# Design review: a minibinder against a bacterial oxidoreductase

The target was a bacterial oxidoreductase of the short-chain dehydrogenase/reductase family, possibly one domain of it. Its site was an exposed β-strand edge flanked by largely hydrophobic helix faces. The 71-residue binder began with its first strand paired to that edge and its helix alongside.

Target sequence: MVALVNLAKRKFGKIDVLYNNAGIMPTATLAEDHRNEWQNMLNINVMGVLNGIPAVLPIMHEQGYGHILATDSVAGHIAYAGSAVYCGTKFAVRAIMEGLRQEELKHKIRSTIVSPGAVNTELYKSISDPKSAKDLVAAWQQTPDSALTPEDLAEAVVYAIGTPNLVSISEILIRPAGQEM

Starting binder: RDLVEAAYEFAELIVERLRELYPNGDDNVVVVFNFAFFDDDDDDDVRQISFVGRQDRDGRLAFFVEDDDDQ

A model of the two together, with the target as the first chain:
């Protein structure tokens, strides 16, 4: 990460945005004791976000501005049976990003989390439970407007990036209009 | 489909839309993307990719990858 960040500064003279998109969502009950999946979710969903942040901060401090975004989830606000550890990781991301926001105010670095509901994207194919993955795909096929598109998420991210420097969007919580939870 | 390709496609949507907001070359937004996901046919194989995206002054999209993450 640091080598990539230094290359970007050398080639472009600046780094305006860090976007962290880290998440896997294996589903299982806690009683099933899938410890490797728990550790993987912690390593990817939480540490994946943390690995990017310290790499850009020195450069953004020198610049006197920056913007750090992370994909969170509705699961950062409410926990679901079968996804307890996943939800825990998304609660952690929301808390970490709020801590970052407070710490970096003096450096004029903005922080944003994008918290989507259901998204119809190839990136959700990482669900490790084949039955749960089939049930999710089947639900989307029955109601095609039941999930956001990658384009919907990209527009939200771009909107948050494009605000004037005074305007800091801390969270975009975004669902398909028909999603109850 | 390849999850790596999906990550690049999503990043391209963002960078191209930012180009529409910042059409002047000097105002181009430089984005570092840090993606992590489960990418395998093997049990619990985790992958993280990082790359930089922006539109250059000639209107070309530039993506640079960190090959060192494969070490």

All structures and binding outcomes here are computed predictions, with no affinity measurements behind them. Each step mutated the baseline, the best design so far. Residues are the binder's unless marked as the target's.

## Step 1: Ile14Gly, Asp44Ser, Val46Tyr

Helix residue Ile14 lay against target Ala154, Val157 and Val158. Loop residue Asp44 grazed target Asn36 and Asn40, and second-strand Val46 met target Asn40 and Ile44.

According to the prediction, this variant bound far worse than the baseline. No reliable pose emerged, so new contacts were unknown. Glycine may have weakened the helix and removed hydrophobic packing, or tyrosine may have been too bulky.

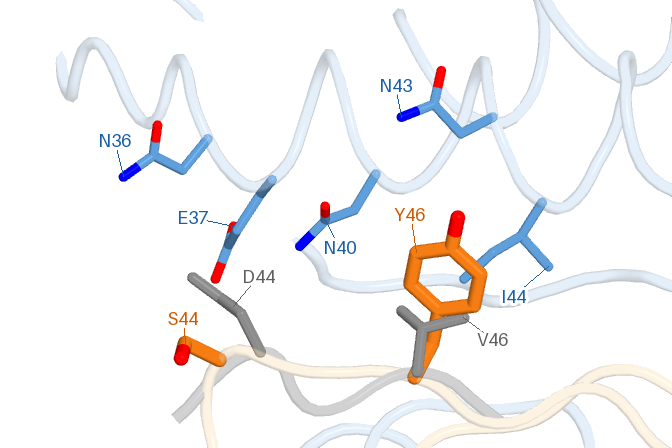
Val46Tyr and Asp44Ser near target Asn36, Asn40 and Ile44, with old side chains gray, new ones orange and target residues blue. Here and below, any dashes link polar atoms that lie close in one sampled model; the text counts only contacts that most of the models share.

## Step 2: Val32Phe, Phe38Leu, Phe64Leu

In the pairing strand, Val32 touched target Ile15 and Leu18, and Phe38 touched target Ile24. Third-strand Phe64 rested on target Leu7, Lys11 and Phe12.

The variant was predicted to bind more avidly and became the baseline. Phe32 kept its backbone hydrogen bonds and additionally reached target Met1, Leu4, Val5 and Val56. Leu38 added target Asn40 and Ile44, and Leu64 added target Ala8. Fuller hydrophobic packing probably helped, though no mutation could be credited alone.

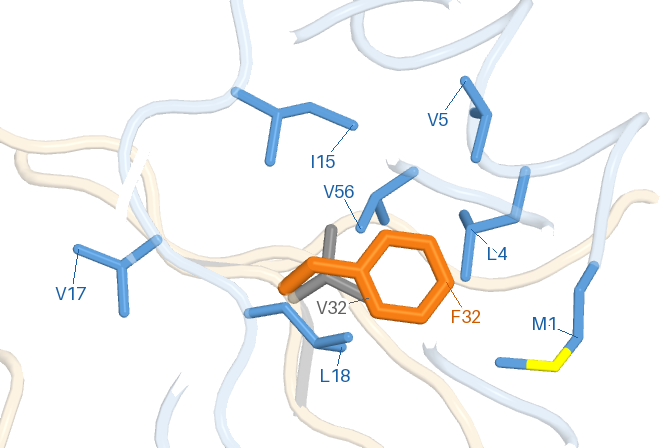
Val32Phe among target Met1, Leu4, Val5, Ile15, Leu18 and Val56.

## Step 3: Val29Thr, Ala36Val

Loop residue Val29 touched target Asp16. In the pairing strand, Ala36 made a backbone hydrogen bond with target Asn21 and touched target Ala22.

The binder bearing both mutations was predicted to outperform the baseline and replaced it. Val36 extended to target Ile44 and Gly48, Thr29 stayed on target Asp16, and Asp27 gained a salt bridge with target Lys14. Valine plausibly filled spare room, while threonine may have suited its charged neighbour.

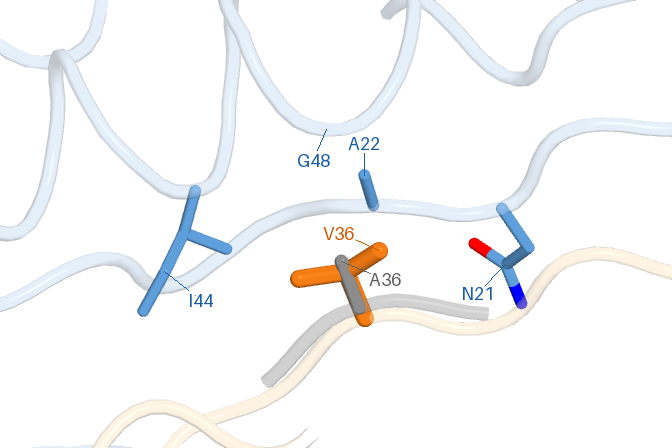
Ala36Val with target Asn21, Ala22, Ile44 and Gly48.

## Step 4: Ile14Val, Asn34Met, Gly53Gln

Ile14 covered target Ala154, Val157 and Val158, and second-strand Gly53 skimmed target Phe12. Besides pairing through its backbone, Asn34 hydrogen-bonded to target Asn20 and the backbone of target Gly48.

Modelled binding was far worse than the baseline's. Val14 kept the same partners, and Gln53 found no lasting contact. Met34 touched target Met1, Asn51 and Gly52 but lost both side-chain hydrogen bonds, suggesting that this spot favored a polar group.

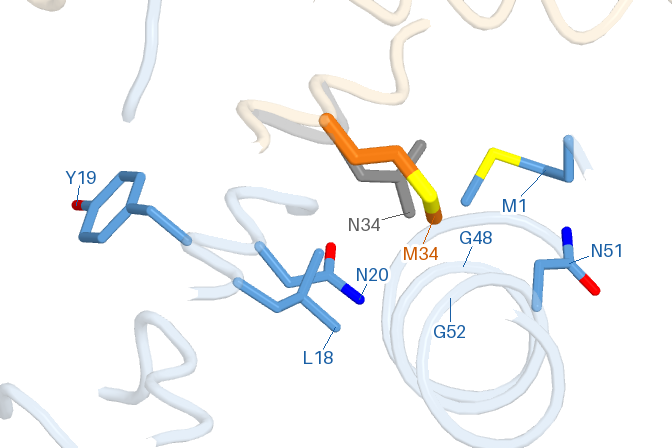
Asn34Met near target Met1, Asn20, Gly48, Asn51 and Gly52.

## Step 5: Phe10Lys, Ala62Thr

Helix residue Phe10 sat against target Tyr19, Pro150, Leu153 and Ala154. Third-strand Ala62 brushed target Phe12.

This variant was expected to bind less avidly than the baseline. Thr62 settled against target Phe12, but Lys10 retained only target Tyr19, adding a hydrogen bond to it. A charged chain was probably a poor substitute for a ring on this nonpolar patch.

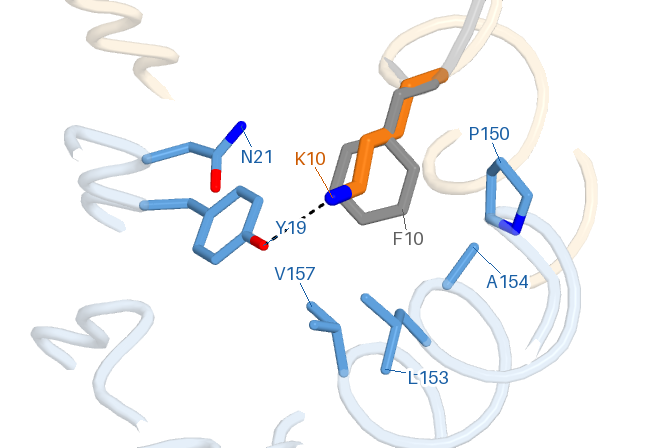
Phe10Lys beside target Tyr19, Pro150, Leu153 and Ala154.

## Step 6: Glu20Ala, Ser50Asn, Phe51Ala

Helix residue Glu20 had no lasting target contact. On the second strand, Ser50 grazed target Met1 and Leu4, and Phe51 grazed that same leucine.

In the model, the binder underperformed the baseline. Asn50 rested on target Met1, while the alanines changed little at the interface. These contacts did not explain the decline; Phe51 may have supported the binder's own fold.

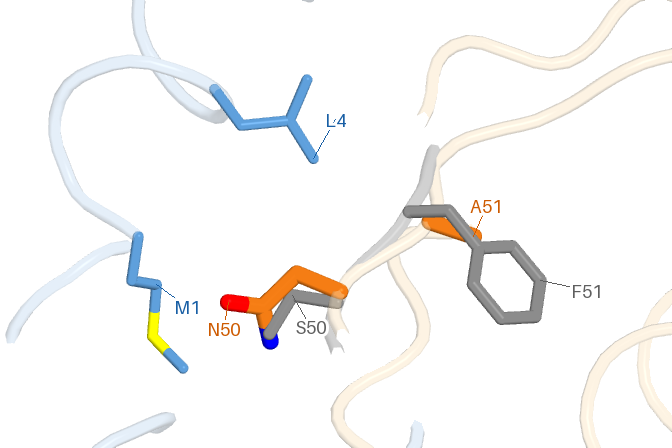
Ser50Asn and Phe51Ala near target Met1 and Leu4.

## Step 7: Ala6Arg, Phe37Tyr

Helix residue Ala6 no longer had a steady target partner in the baseline. Phe37, in the pairing strand, lightly touched target Ile44.

The prediction put binding below the baseline's. Arg6 reached target Leu123 and hydrogen-bonded to target Ser126, and Tyr37 met target Ile127. These added contacts left the decline unexplained.

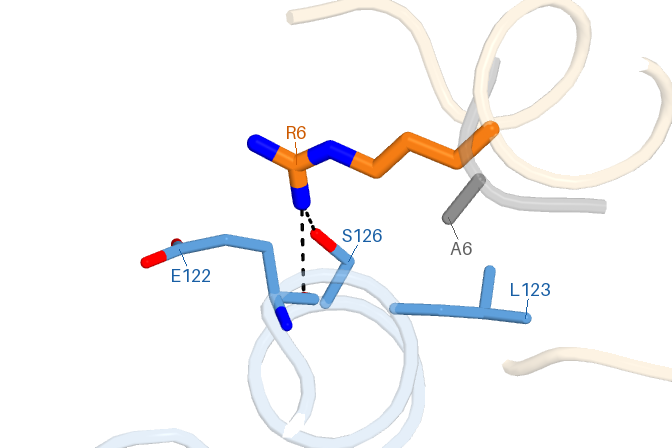
Ala6Arg near target Glu122, Leu123 and Ser126.

## Step 8: Phe10Met, Ser50Asn, Phe51Ala

Phe10 bridged target Tyr19 and the helix around target Leu153, while Ser50 and Phe51 skimmed the target's first helix.

The variant was predicted to bind far less avidly. Met10 held target Leu153 and Ala154 but lost target Tyr19 and Pro150. The other two mutations behaved as in step 6, so the steeper drop hinted that methionine could not replace the ring.

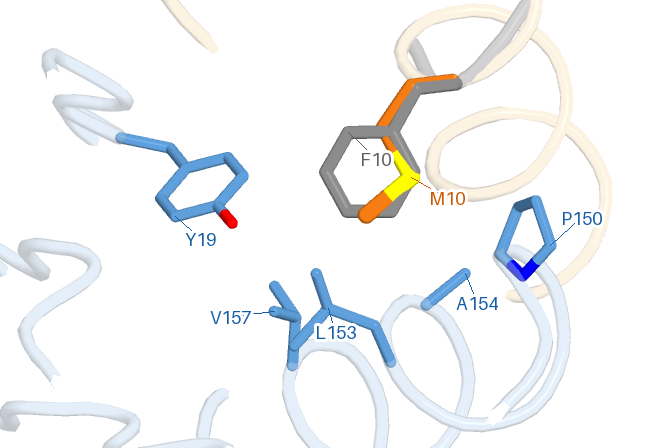
Phe10Met with target Tyr19, Pro150, Leu153 and Ala154.

## Step 9: Phe10Ile, Phe35Thr, Glu66Asp

Phe10 occupied its patch beside target Tyr19, and Phe35 lay on target Asn21 from the pairing strand. Loop residue Glu66 touched target Leu4 and hydrogen-bonded to the backbone of target Met1.

This binder was computed to fall far short of the baseline. Asp66 preserved both interactions, but Ile10 only grazed target Asn21 and Pro150, and Thr35 scarcely reached target Asn21. Losing two aromatic surfaces was the likely cost.

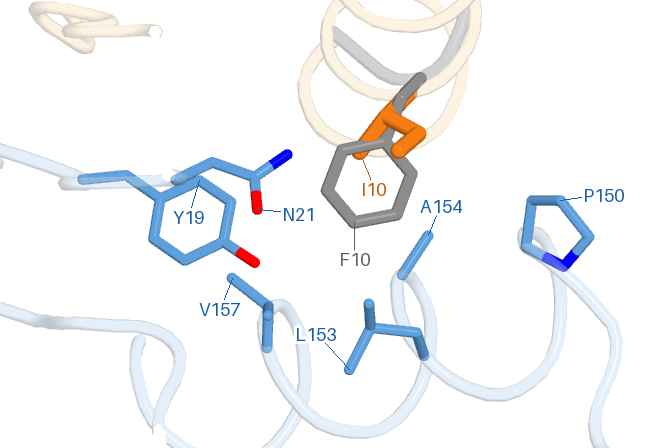
Phe10Ile near target Tyr19, Asn21, Pro150 and Leu153.

## Step 10: Glu9Ala, Leu13Tyr

On the helix, Glu9 had no steady target contact, while Leu13 lay against target Pro150, Glu151 and Ala154.

According to the prediction, the variant bound worse than the baseline. Ala9 stayed clear of the target. Tyr13 left target Pro150 and hydrogen-bonded to target Glu155, perhaps a poor trade for leucine's nonpolar fit.

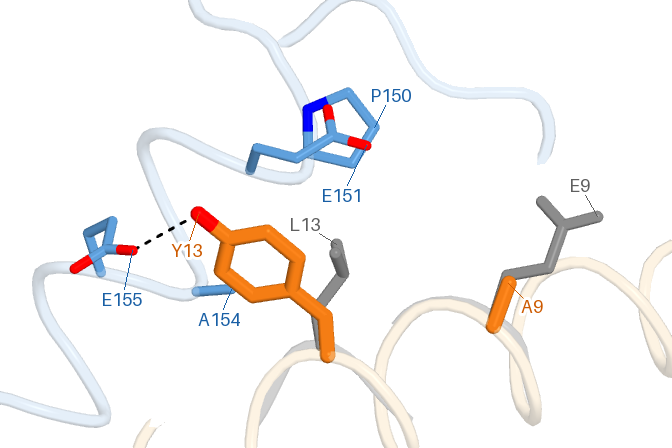
Leu13Tyr and Glu9Ala by target Pro150, Glu151, Ala154 and Glu155.

## Step 11: Leu13Tyr, Phe51Ala

Leu13 covered target Pro150, Glu151 and Ala154, and Phe51 made slight contact with target Leu4.

Binding was expected to be far weaker than the baseline's. Tyr13 again swapped target Pro150 for Glu155, and Ala51 lost touch with the target. The larger decline than in step 10 was consistent with a structural role for Phe51.

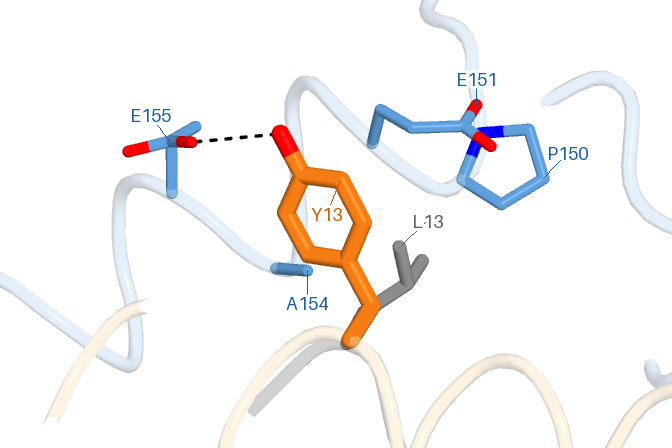
Leu13Tyr against target Pro150, Glu151, Ala154 and Glu155.

## Step 12: Leu18Phe, Arg54Lys

Leu18, late in the helix, touched target Val158 and Ile161. Second-strand Arg54 lay on target Phe12.

The binder bearing these mutations was predicted to underperform the baseline by a wide margin. Both new residues kept the same partners, so the contacts offered little explanation. The rigid phenyl ring may have fitted poorly, or lysine may have covered the target's ring less well.

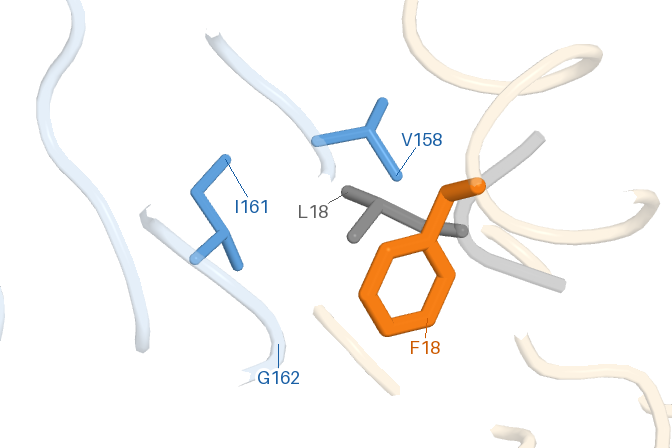
Leu18Phe beside target Val158, Ile161 and Gly162.

## Step 13: Asp27Asn, Phe32Leu, Phe37His

Loop residue Asp27 formed a salt bridge with target Lys14. Phe32 filled the hydrophobic pocket around target Ile15 and Leu18, and Phe37 brushed target Ile44.

Predicted binding was about the same, and the baseline stayed. Asn27 replaced the salt bridge with a hydrogen bond, and His37 made only glancing contacts. Leu32 lost target Val5 and Val56 but kept the rest, suggesting that leucine filled enough of the pocket.

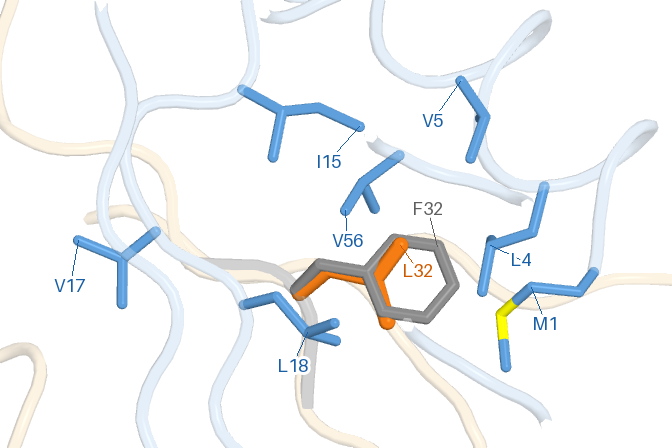
Phe32Leu among target Met1, Leu4, Val5, Ile15, Leu18 and Val56.

## Step 14: Leu18Ala, Tyr22Asp

Leu18 touched target Val158 and Ile161, while Tyr22, in the following loop, covered target Val158 and Gly162.

The variant was expected to bind less avidly than the baseline. Ala18 scarcely reached target Val158, and Asp22 had no lasting contact. Together they probably uncovered the hydrophobic end of this target helix.

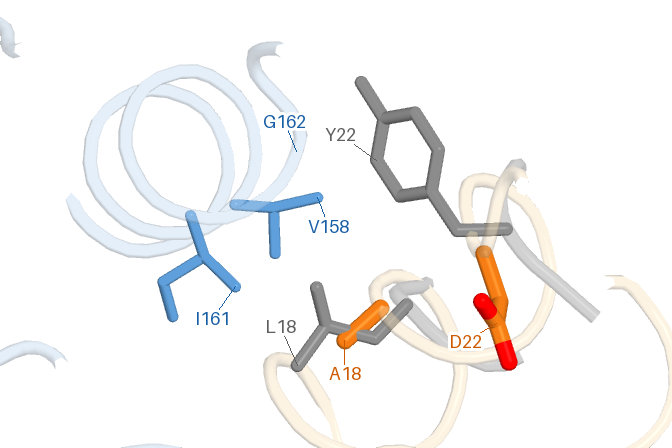
Leu18Ala and Tyr22Asp near target Val158, Ile161 and Gly162.

## Step 15: Leu13Ala, Asp40Gln

Leu13 rested on target Pro150, Glu151 and Ala154. Loop residue Asp40 had no steady target partner.

This binder was modelled as underperforming the baseline. Gln40 also stayed clear, and Ala13 only grazed target Ala154. Alongside the tyrosine variants, this suggested that position 13 suited a medium-sized aliphatic chain.

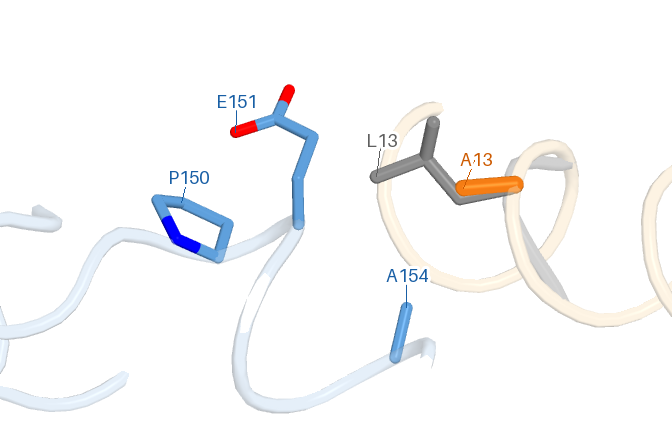
Leu13Ala by target Pro150, Glu151 and Ala154.

## Step 16: Leu18Pro, Arg54His

Leu18 sat against target Val158 and Ile161, and Arg54 against target Phe12.

The prediction gave worse binding than the baseline. His54 kept its partner, but Pro18 had no lasting target contact. Proline probably cost leucine's close fit and may have distorted the helix.

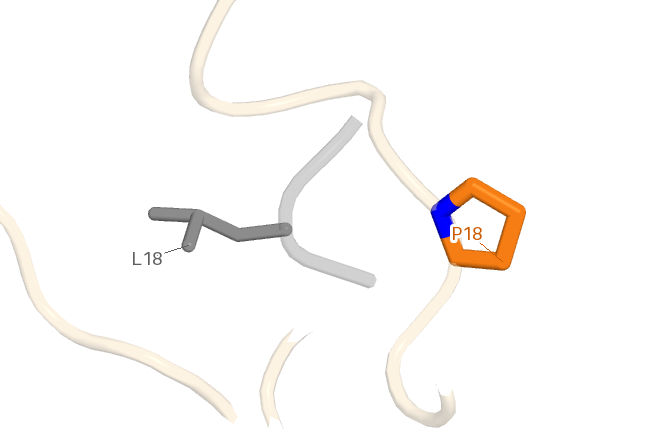
Leu18Pro, with the old binder laid onto the new pose and no target residue close enough to draw.

## Step 17: Arg17Leu, Phe32Leu, Phe37Val

Helix residue Arg17 touched target Val158 and formed a salt bridge with target Glu155. Phe32 filled its pocket, and Phe37 skimmed target Ile44.

The variant was expected to bind less avidly than the baseline. Leu17 added target Ala154 but lost the salt bridge, Leu32 again lost target Val5 and Val56, and Val37 lost contact. Since Phe32Leu was tolerated in step 13, the missing salt bridge was a plausible cause, though Phe37Val could have contributed.

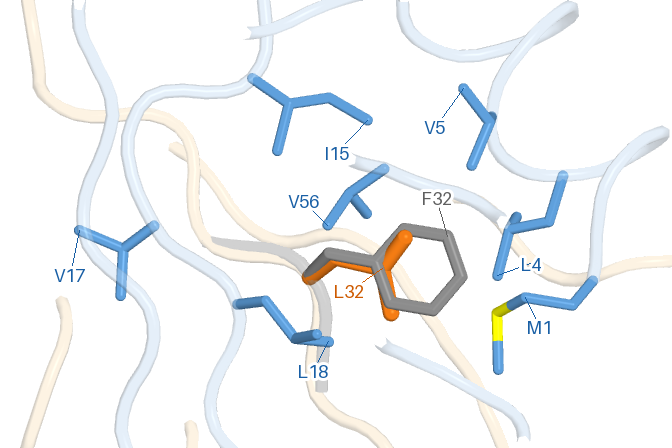
Phe32Leu with target Met1, Leu4, Val5, Ile15, Leu18 and Val56.

## The best design and what the target favored

The step 3 design was best overall, carrying Val29Thr, Val32Phe, Ala36Val, Phe38Leu and Phe64Leu. It was predicted to bind far better than the starting binder, with a confidently modelled interface.

Final binder: RDLVEAAYEFAELIVERLRELYPNGDDNTVVFFNFVFLDDDDDDDVRQISFVGRQDRDGRLAFLVEDDDDQ

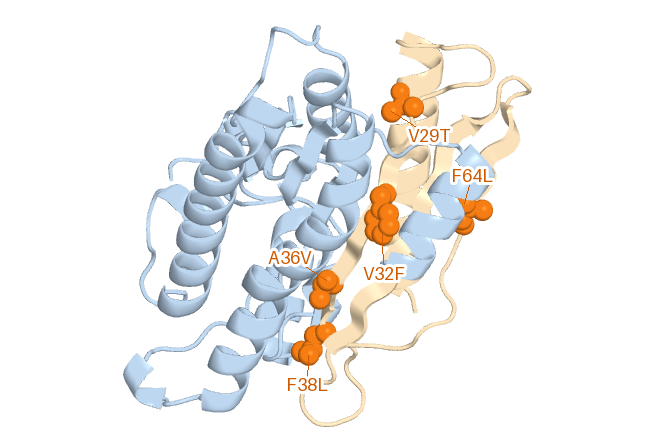
The final complex, with the target pale blue, the binder pale orange and side chains that differ from the start as orange spheres.

Because mutations came in groups, single-position preferences remained inferences. The predictions favored a strand at positions 30 to 36, paired with target Asp16 to Asn21. It carried phenylalanine or possibly leucine at 32, hydrogen-bonding asparagine at 34, phenylalanine at 35 and valine at 36. Leucines at 38 and 64 extended the hydrophobic cover to the target's flanking helices.

On the binder's helix, the predictions favored an aromatic ring at 10, leucine at 13 and 18, isoleucine at 14, and arginine at 17 facing target Glu155. They disfavored shrinking or enlarging these fitted hydrophobic residues, placing charge at 10, putting glycine or proline in the helix, and trimming Phe51. Extra hydrogen bonds from positions 6 and 13 brought no predicted gain.